# Reading a Helical Binder Against the YqcC-like Protein, One Substitution at a Time

Target, the YqcC-like domain-containing protein from Gammaproteobacteria: MSDAQQVSVLLEQINQEMVRIDLWQSTSPDKAALESSEPFCCDTLTFAQWLEFILLPKMQMLIDSNMPLPTEFLILPMAEESFKGVAQNTTPLLKLIAELDAQFNATIN
Starting binder, a 65-residue minibinder: QEEEERIKEILQFIIYLEIYGFTFYIMIALFKKGKVSEKKKKILKKLLKKIIKKMKELIIKIIKN

Predicted starting complex, target first:
């Protein structure tokens, strides 16, 4: 399996786990949130919303277009902190996120 | 063919901006809450420096075309 195909599999698994534990929204964020004056909607989105509406779709777009994936990528520390207060058991999701980060291993250095 | 390559480079830059822009916001929010360990702060600062370097490389590539 190529690196891009392995990443695509992980993106799908993250999507499915987010749905399973009710962190996935079936509708996009409020139009006002997406039209925020801040760049990249960063003042109005939670980490889970960013995964669903920005990271997963945009990473898949890179794969589908045969474009290079980012070489600098590490989201596990942010995911760990962002999910600390949620009621759901996020351990399987965090494991998938760690596996995704591992595809970009050079970013830690 | 050259036009297609330029469009791909611009699209790549825009997509990377979308992915990386939110990571900056989340890092700032986490640092403000003071819940992030010093080890995690150091790792995230290294990541930020590498992202900035990569985005500069992409911009330079687009400008030269």
């Amino acid at each position: 399996m190529s690196d891009a195909q392995q990443v695509s599999v992980l993106l799908e698994q993250i999507n499915q786990e987010m749905v399973r534990i009710d962190l996935w929204q079936s509708t996009s964020p409020d139009k006002a949130a997406l039209e925020s004056s801040e760049p990249f909607c960063c003042d109005t989105l939670t980490f889970a919303q960013w995964l669903e509406f920005i990271l997963l779709p945009k990473m898949q777009m890179l794969i589908d277009s045969n474009m290079p994936l980012p070489t600098e990528f590490l989201i596990l520390p942010m995911a760990e902190e962002s999910f600390k207060g949620v009621a759901q058991n996020t351990t399987p999701l965090l494991k998938l996120i760690a596996e995704l980060d591992a595809q970009f291993n050079a970013t830690i250095n | 063919q050259e036009e297609e390559e330029r469009i791909k480079e611009i699209l790549q830059f825009i997509i990377y901006l979308e992915i990386y822009g939110f990571t900056f916001y989340i890092m700032i929010a986490l640092f403000k809450k003071g819940k992030v360990s010093e080890k995690k702060k150091k790792i995230l600062k290294k990541l930020l420096k590498k992202i900035i370097k990569k985005m500069k490389e992409l911009i330079i590539k687009i400008i030269k075309n």

Every structure and every effect on binding described here was computed from models, and none has been tested by experiment.

## Variant 1: K40→L and I51→M

For K40→L with I51→M, both in the binder's helix 2, predicted binding to the target was steady against the starting design, the first incumbent. K40 had formed salt bridges with target E80 and E81. L40 gave those up and rested against target P77 instead. I51 had only grazed target E72, and M51 made no lasting contact. The new hydrophobic contact may have offset the lost charge pairing. The starting design remained the incumbent.

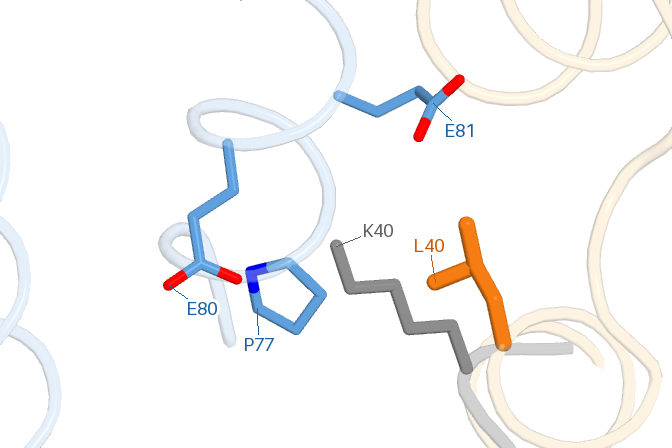
Close-up of K40→L, with the old side chain in gray, the new one in orange and target residues P77, E80 and E81 in blue. These views use one predicted model apiece and draw its polar contacts as dashes; only those that persist from model to model count as bonds in the text.

## Variant 2: E18→N and I43→V

With E18→N (helix 1) and I43→V (helix 2) in place, the binder was predicted to underperform the incumbent by a wide margin. E18 had formed a salt bridge with target K58, while I43 had touched target L74 only lightly. The model did not place the new complex reliably, so its contacts cannot be compared. Asparagine has no charge to offer K58, which may have contributed, but the pair was not separated. Neither substitution was kept.

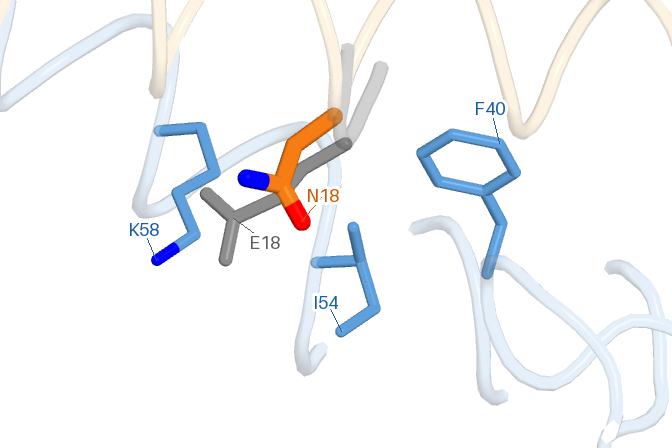
Close-up of E18→N near target residues F40, I54 and K58.

## Variant 3: L44→M and K50→N

The variant with L44→M and K50→N, both in helix 2, was judged likely to bind the target about as well as the incumbent. L44 had sat against target P77; M44 kept that contact and reached M78 too. K50 had lain along target E72, and N50 stayed there, adding a side-chain hydrogen bond. Both replacements preserved the general character of their contacts, a likely reason for the small effect. The starting design stayed in place.

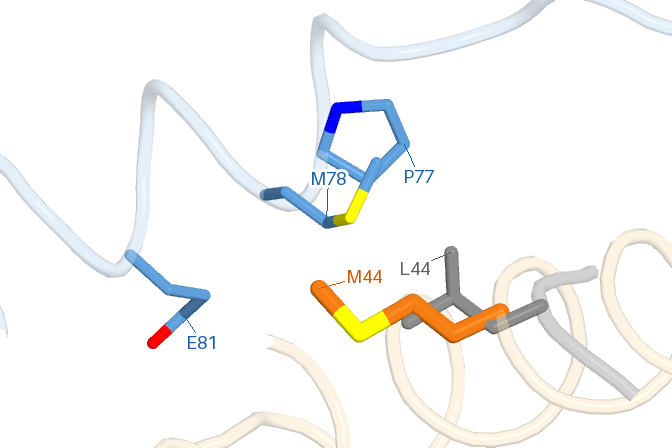
Close-up of L44→M near target residues P77, M78 and E81.

## Variant 4: E18→D and T23→I

When E18→D and T23→I were applied, both in helix 1, contact with the target was predicted to persist essentially unchanged. D18 kept the salt bridge to target K58. At position 23, threonine had touched target W50 and M78; isoleucine kept M78 but exchanged W50 for I75. The preserved negative charge opposite K58 probably helped to hold binding level. The incumbent did not change.

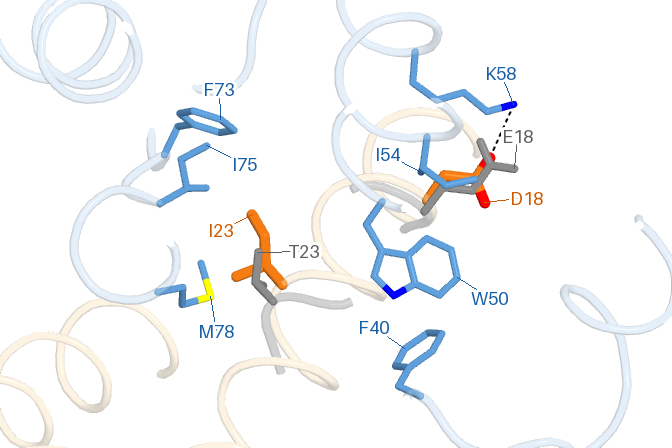
Close-up of E18→D and T23→I near target residues F40, W50, I54, K58, F73, I75 and M78.

## Variant 5: Y20→L and F22→D

For Y20→L with F22→D, both in helix 1, predicted binding to the target was far lower. Y20 had rested on target P70 and E72, with its side chain hydrogen-bonded to the E72 backbone. F22 had filled a largely hydrophobic site formed by target C42, L45 and W50. No trustworthy placement emerged for the variant. A charged aspartate is a poor match for F22's surroundings, and this may have hurt, although Y20→L could equally have been responsible. Both were dropped.

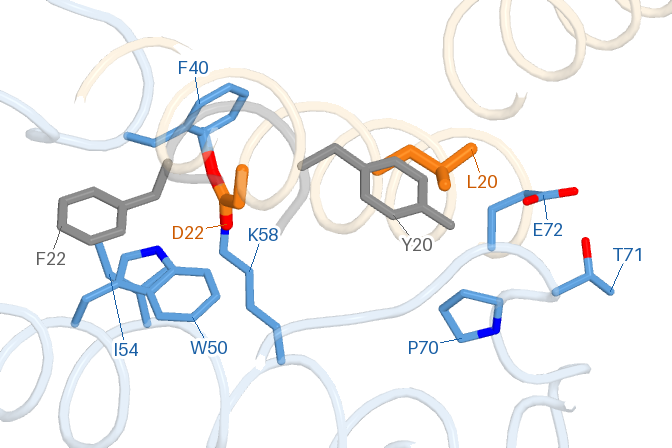
Close-up of F22→D and Y20→L near target residues F40, W50, I54, K58, P70, T71 and E72.

## Variant 6: Y20→Q and L44→A

With Y20→Q in helix 1 and L44→A in helix 2, the binder was predicted to underperform the incumbent severely. Glutamine is polar but lacks the aromatic ring that Y20 had laid against target P70 and E72. Alanine is much smaller than the leucine that had met target P77. Again the model gave no dependable interface to inspect. Lost side-chain bulk is a reasonable suspect, but the two positions cannot be told apart. The starting design continued as incumbent.

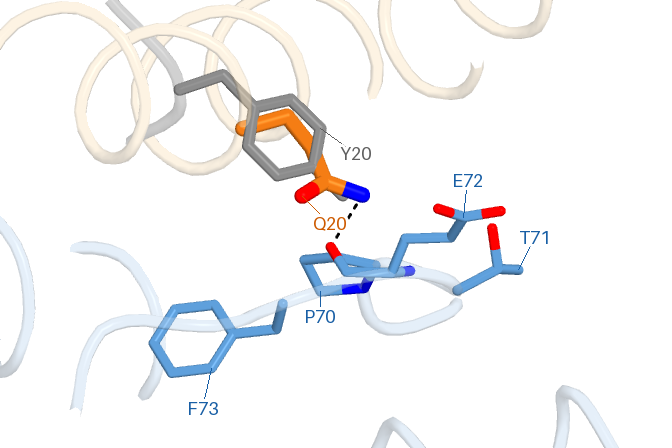
Close-up of Y20→Q near target residues P70, T71, E72 and F73.

## Variant 7: Y20→V and K40→H

The variant with Y20→V (helix 1) and K40→H (helix 2) was judged likely to bind the target less avidly than the incumbent. Valine has neither the ring nor the hydroxyl that Y20 had used around P70 and E72. Histidine replaced the lysine that had paired with target E80 and E81. The predicted pose was too uncertain to show what either new residue did. The loss of tyrosine's ring may have mattered, but this pair alone does not prove it. Neither change was carried forward.

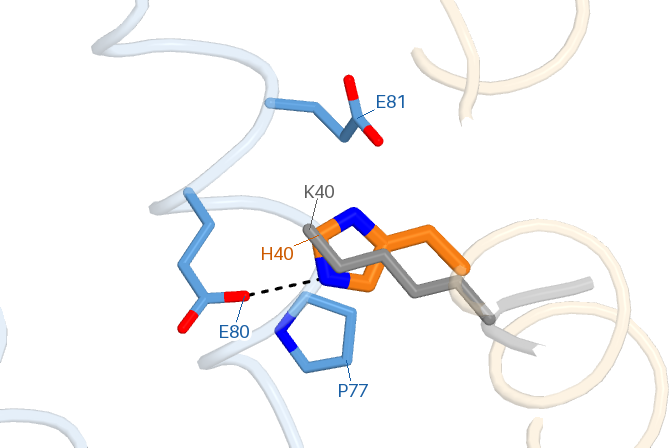
Close-up of K40→H near target residues P77, E80 and E81.

## Variant 8: F22→G and K40→H

When F22→G (helix 1) and K40→H (helix 2) were applied, contact with the target was predicted to strengthen. Glycine has no side chain to fill the site at C42, L45 and W50, and only a faint contact with W50 remained. H40 hydrogen-bonded to target E80 and E81 and also lay against P77. Elsewhere, the binder's Y25 reached L45, while S37 bonded to E81 through both its backbone and its side chain. Histidine's mix of ring and polar atoms may suit this site, but the pair shares the credit. G22 and H40 entered the new incumbent.

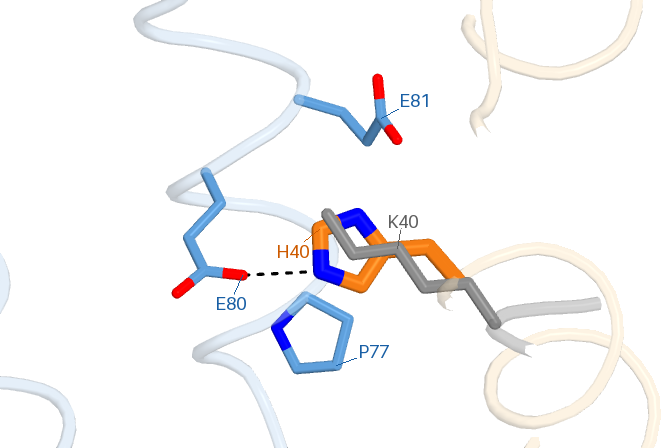
Close-up of K40→H near target residues P77, E80 and E81.

## Variant 9: G21→N and L47→E

For G21→N in helix 1 with L47→E in helix 2, predicted binding to the target was much higher. Position 21 had no lasting target contact before or after. L47 had rested on target L74; E47 stayed there and added a side-chain hydrogen bond to L74's backbone. The binder's K8 side chain also bonded to the S65 backbone, Q12 reached M67 and Y16 reached P68. Y20, however, lost its contacts with P70 and E72. The added polar contacts may explain part of the gain, though the two substitutions were not isolated. Both joined G22 and H40 in the new incumbent.

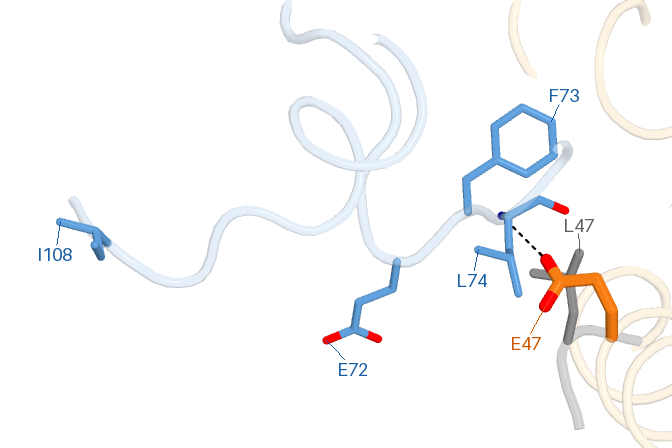
Close-up of L47→E near target residues E72, F73, L74 and I108.

## Variant 10: I15→L and L30→K

With I15→L and L30→K in place, both in helix 1, the binder was predicted to underperform the incumbent by a wide margin. L15 kept I15's contacts with target K58, M61 and L62. K30 moved away from M78 and E81 to bond with S82. K8 also lost its bond to the S65 backbone, and I19's backbone lost its bond to W50. A charged lysine is a weak substitute for leucine beside M78, which may have contributed. The incumbent was retained.

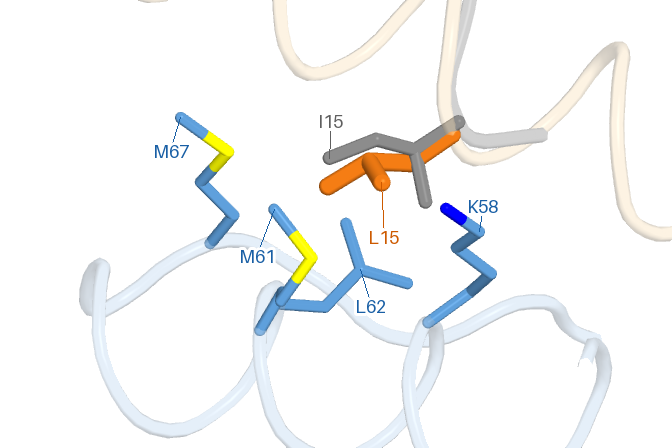
Close-up of I15→L near target residues K58, M61, L62 and M67.

## Variant 11: L30→N and V36→H

The variant with L30→N, in helix 1, and V36→H, in the loop between the helices, was judged likely to bind the target far less avidly than the incumbent. N30 bonded to the M78 backbone and to S82 while keeping contact with E81. H36 gained a hydrogen bond to E81, which V36 had only brushed. Yet K8's bond to S65 disappeared, as did the backbone bonds from I19 to W50 and from S37 to E81. New polar contacts may not have repaid the loss of leucine's hydrophobic contact with M78. Neither substitution was adopted.

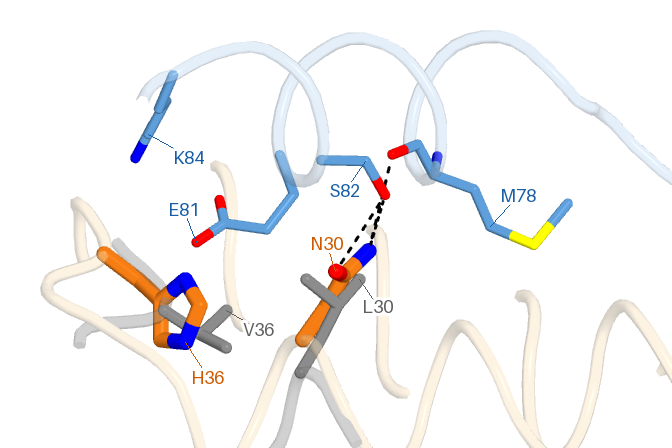
Close-up of L30→N and V36→H near target residues M78, E81, S82 and K84.

## Variant 12: I15→P and I51→K

When I15→P (helix 1) and I51→K (helix 2) were applied, contact with the target was predicted to weaken greatly. P15 still met target M61 and L62 but lost K58. K51 remained against F73, as I51 had. Further along helix 1, K8 lost both S65 and M67, and Q12 lost P68. Proline disrupts regular helical hydrogen bonding, so it may have disturbed this helix, although I51→K came with it. The incumbent stood.

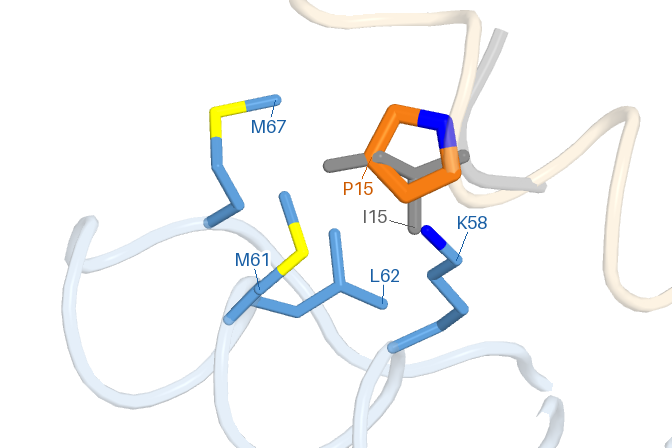
Close-up of I15→P near target residues K58, M61, L62 and M67.

## Variant 13: K32→V and S37→E

For K32→V, near the end of helix 1, with S37→E in the loop, predicted binding to the target was lower. Neither K32 nor V32 held a lasting target contact. S37 had bonded to E81 through its backbone and its side chain. E37 kept the backbone bond and formed a salt bridge with K84, but placed a negative charge close to E81's own. That repulsion may have outweighed the new salt bridge. Both changes were left behind.

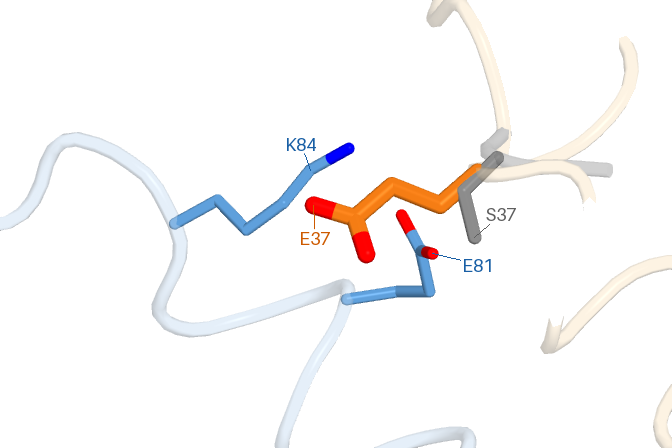
Close-up of S37→E near target residues E81 and K84.

## Variant 14: T23→A and Y25→G

With T23→A and Y25→G in place, both in helix 1, the binder was predicted to match the incumbent. A23 kept T23's contacts with target W50, F73 and M78. G25 gave up nearly all of Y25's contact with F40 and C42, while Y16 gained L69. The Y25 contact may therefore contribute little, unless another change compensated for its loss. The incumbent was unchanged.

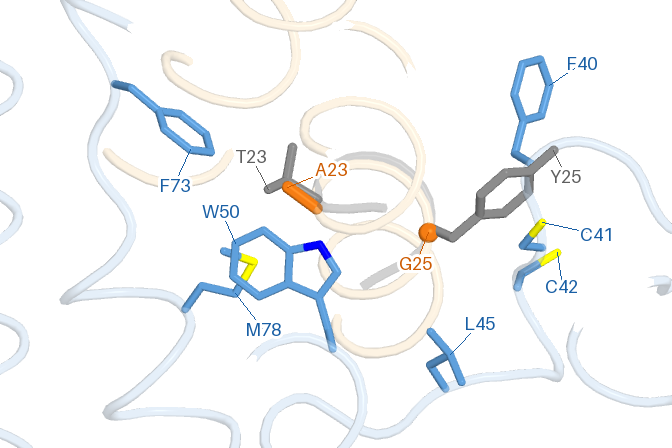
Close-up of T23→A and Y25→G near target residues F40, C41, C42, L45, W50, F73 and M78.

## Variant 15: S37→T and E47→Q

The variant with S37→T in the loop and E47→Q in helix 2 was judged likely to bind the target less avidly than the incumbent. T37 kept the backbone bond to E81 but lost the side-chain bond. Q47 preserved E47's bond to the L74 backbone and also touched F73. Elsewhere in helix 2, I43 lost L74, L44 lost M78 and K50 lost its bond to the E72 backbone. These scattered losses may have outweighed the gain at F73. Neither substitution was kept.

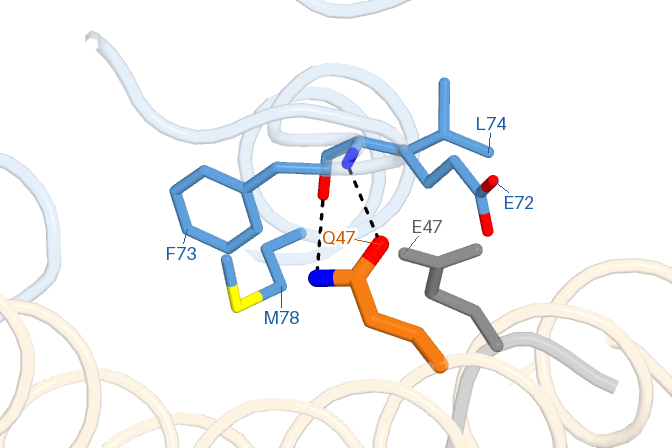
Close-up of E47→Q near target residues E72, F73, L74 and M78.

## Variant 16: K8→W and Y16→W

When K8→W and Y16→W were applied, both in helix 1, contact with the target was predicted to weaken. W8 still met target M67 but lost K8's bond to the S65 backbone. W16 kept L62, P68 and P70 and added L69, yet it bonded only to the P68 backbone, where Y16 had also bonded to that of L69. Added aromatic bulk may not have made up for the missing polar contacts. The incumbent kept its place.

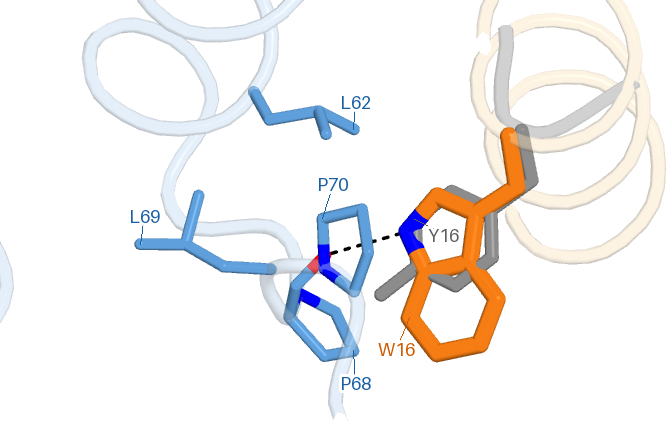
Close-up of Y16→W near target residues L62, P68, L69 and P70.

## Variant 17: Y20→W and L30→M

For Y20→W with L30→M, both in helix 1, predicted binding to the target was lower. W20 stayed against F73, as Y20 had. M30 kept M78 and E81 and added S82. Y16 also gained L69, and K54 gained a bond to the E72 backbone. The listed contacts do not explain the decline. Both substitutions were set aside.

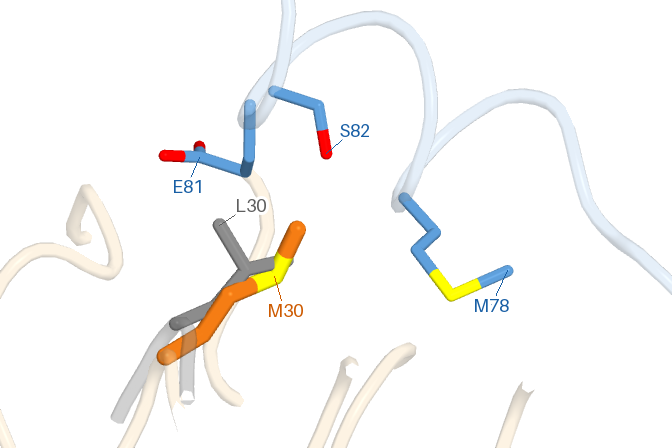
Close-up of L30→M near target residues M78, E81 and S82.

## Variant 18: I19→V and H40→Y

With I19→V in helix 1 and H40→Y in helix 2, the binder was predicted to underperform the incumbent. V19 kept target K58 and F73 but lost L55 and the backbone bond to W50. Y40 still touched P77, E80 and E81, but hydrogen-bonded only to E80. Valine's smaller side chain may account for the lost L55 contact; how much each position cost is unknown. Neither change was adopted.

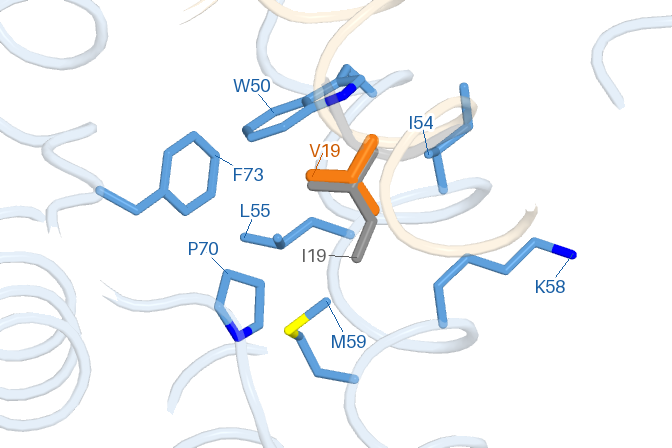
Close-up of I19→V near target residues W50, I54, L55, K58, M59, P70 and F73.

## The best design

The best-ranked design was the one with G21→N, F22→G, K40→H and L47→E, predicted to bind far better than the start.

Final binder: QEEEERIKEILQFIIYLEIYNGTFYIMIALFKKGKVSEKHKKILKKELKKIIKKMKELIIKIIKN

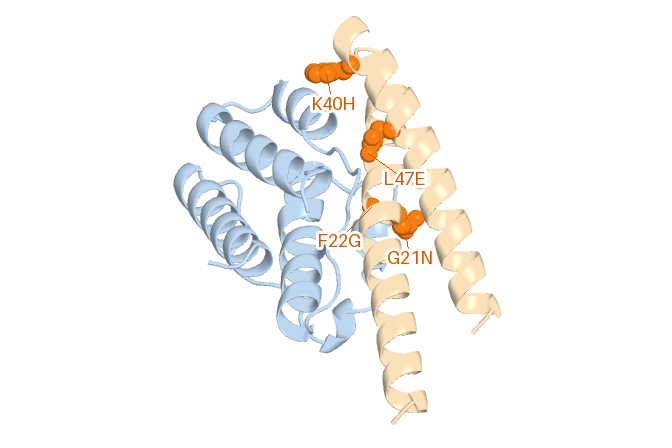
The whole final complex, with the target in pale blue, the binder in pale orange and the side chains that differ from the start as orange spheres.

## What this target wants from a binder

The predictions favor a helix 1 that presents a mostly hydrophobic face with a few well-placed polar groups. I15 and I19 meet the region around target K58, M61, L62, L55 and F73; proline at 15 and valine at 19 both accompanied losses. Position 18 favors a negative charge facing K58: aspartate held steady, whereas the asparagine pair fell sharply. L30 is best left as leucine beside M78 and E81, since lysine, asparagine and methionine all came with declines, though always with a partner. Tyrosine is the safest choice at 20 on similar evidence, even though its contacts shrank in the best design.

K8 and Y16 combine contact with M67 and the P68–P70 stretch with bonds to the target's backbone, and the double tryptophan variant did worse. Large side chains are not needed everywhere: glycine was tolerated at 22 and 25 in the pairs tried, while aspartate at 22 accompanied a steep loss.

In helix 2, the predictions favor histidine at 40, near P77, E80 and E81, and glutamate at 47, near L74, though neither was tested alone. Leucine or methionine suits 44; alanine there came with a large loss. In the loop, small, uncharged S37 fits beside E81, where glutamate risks repulsion. In general, avoid adding negative charge near E80 and E81, breaking helix 1, or trading hydrophobic contact at M78 for polar bonds alone.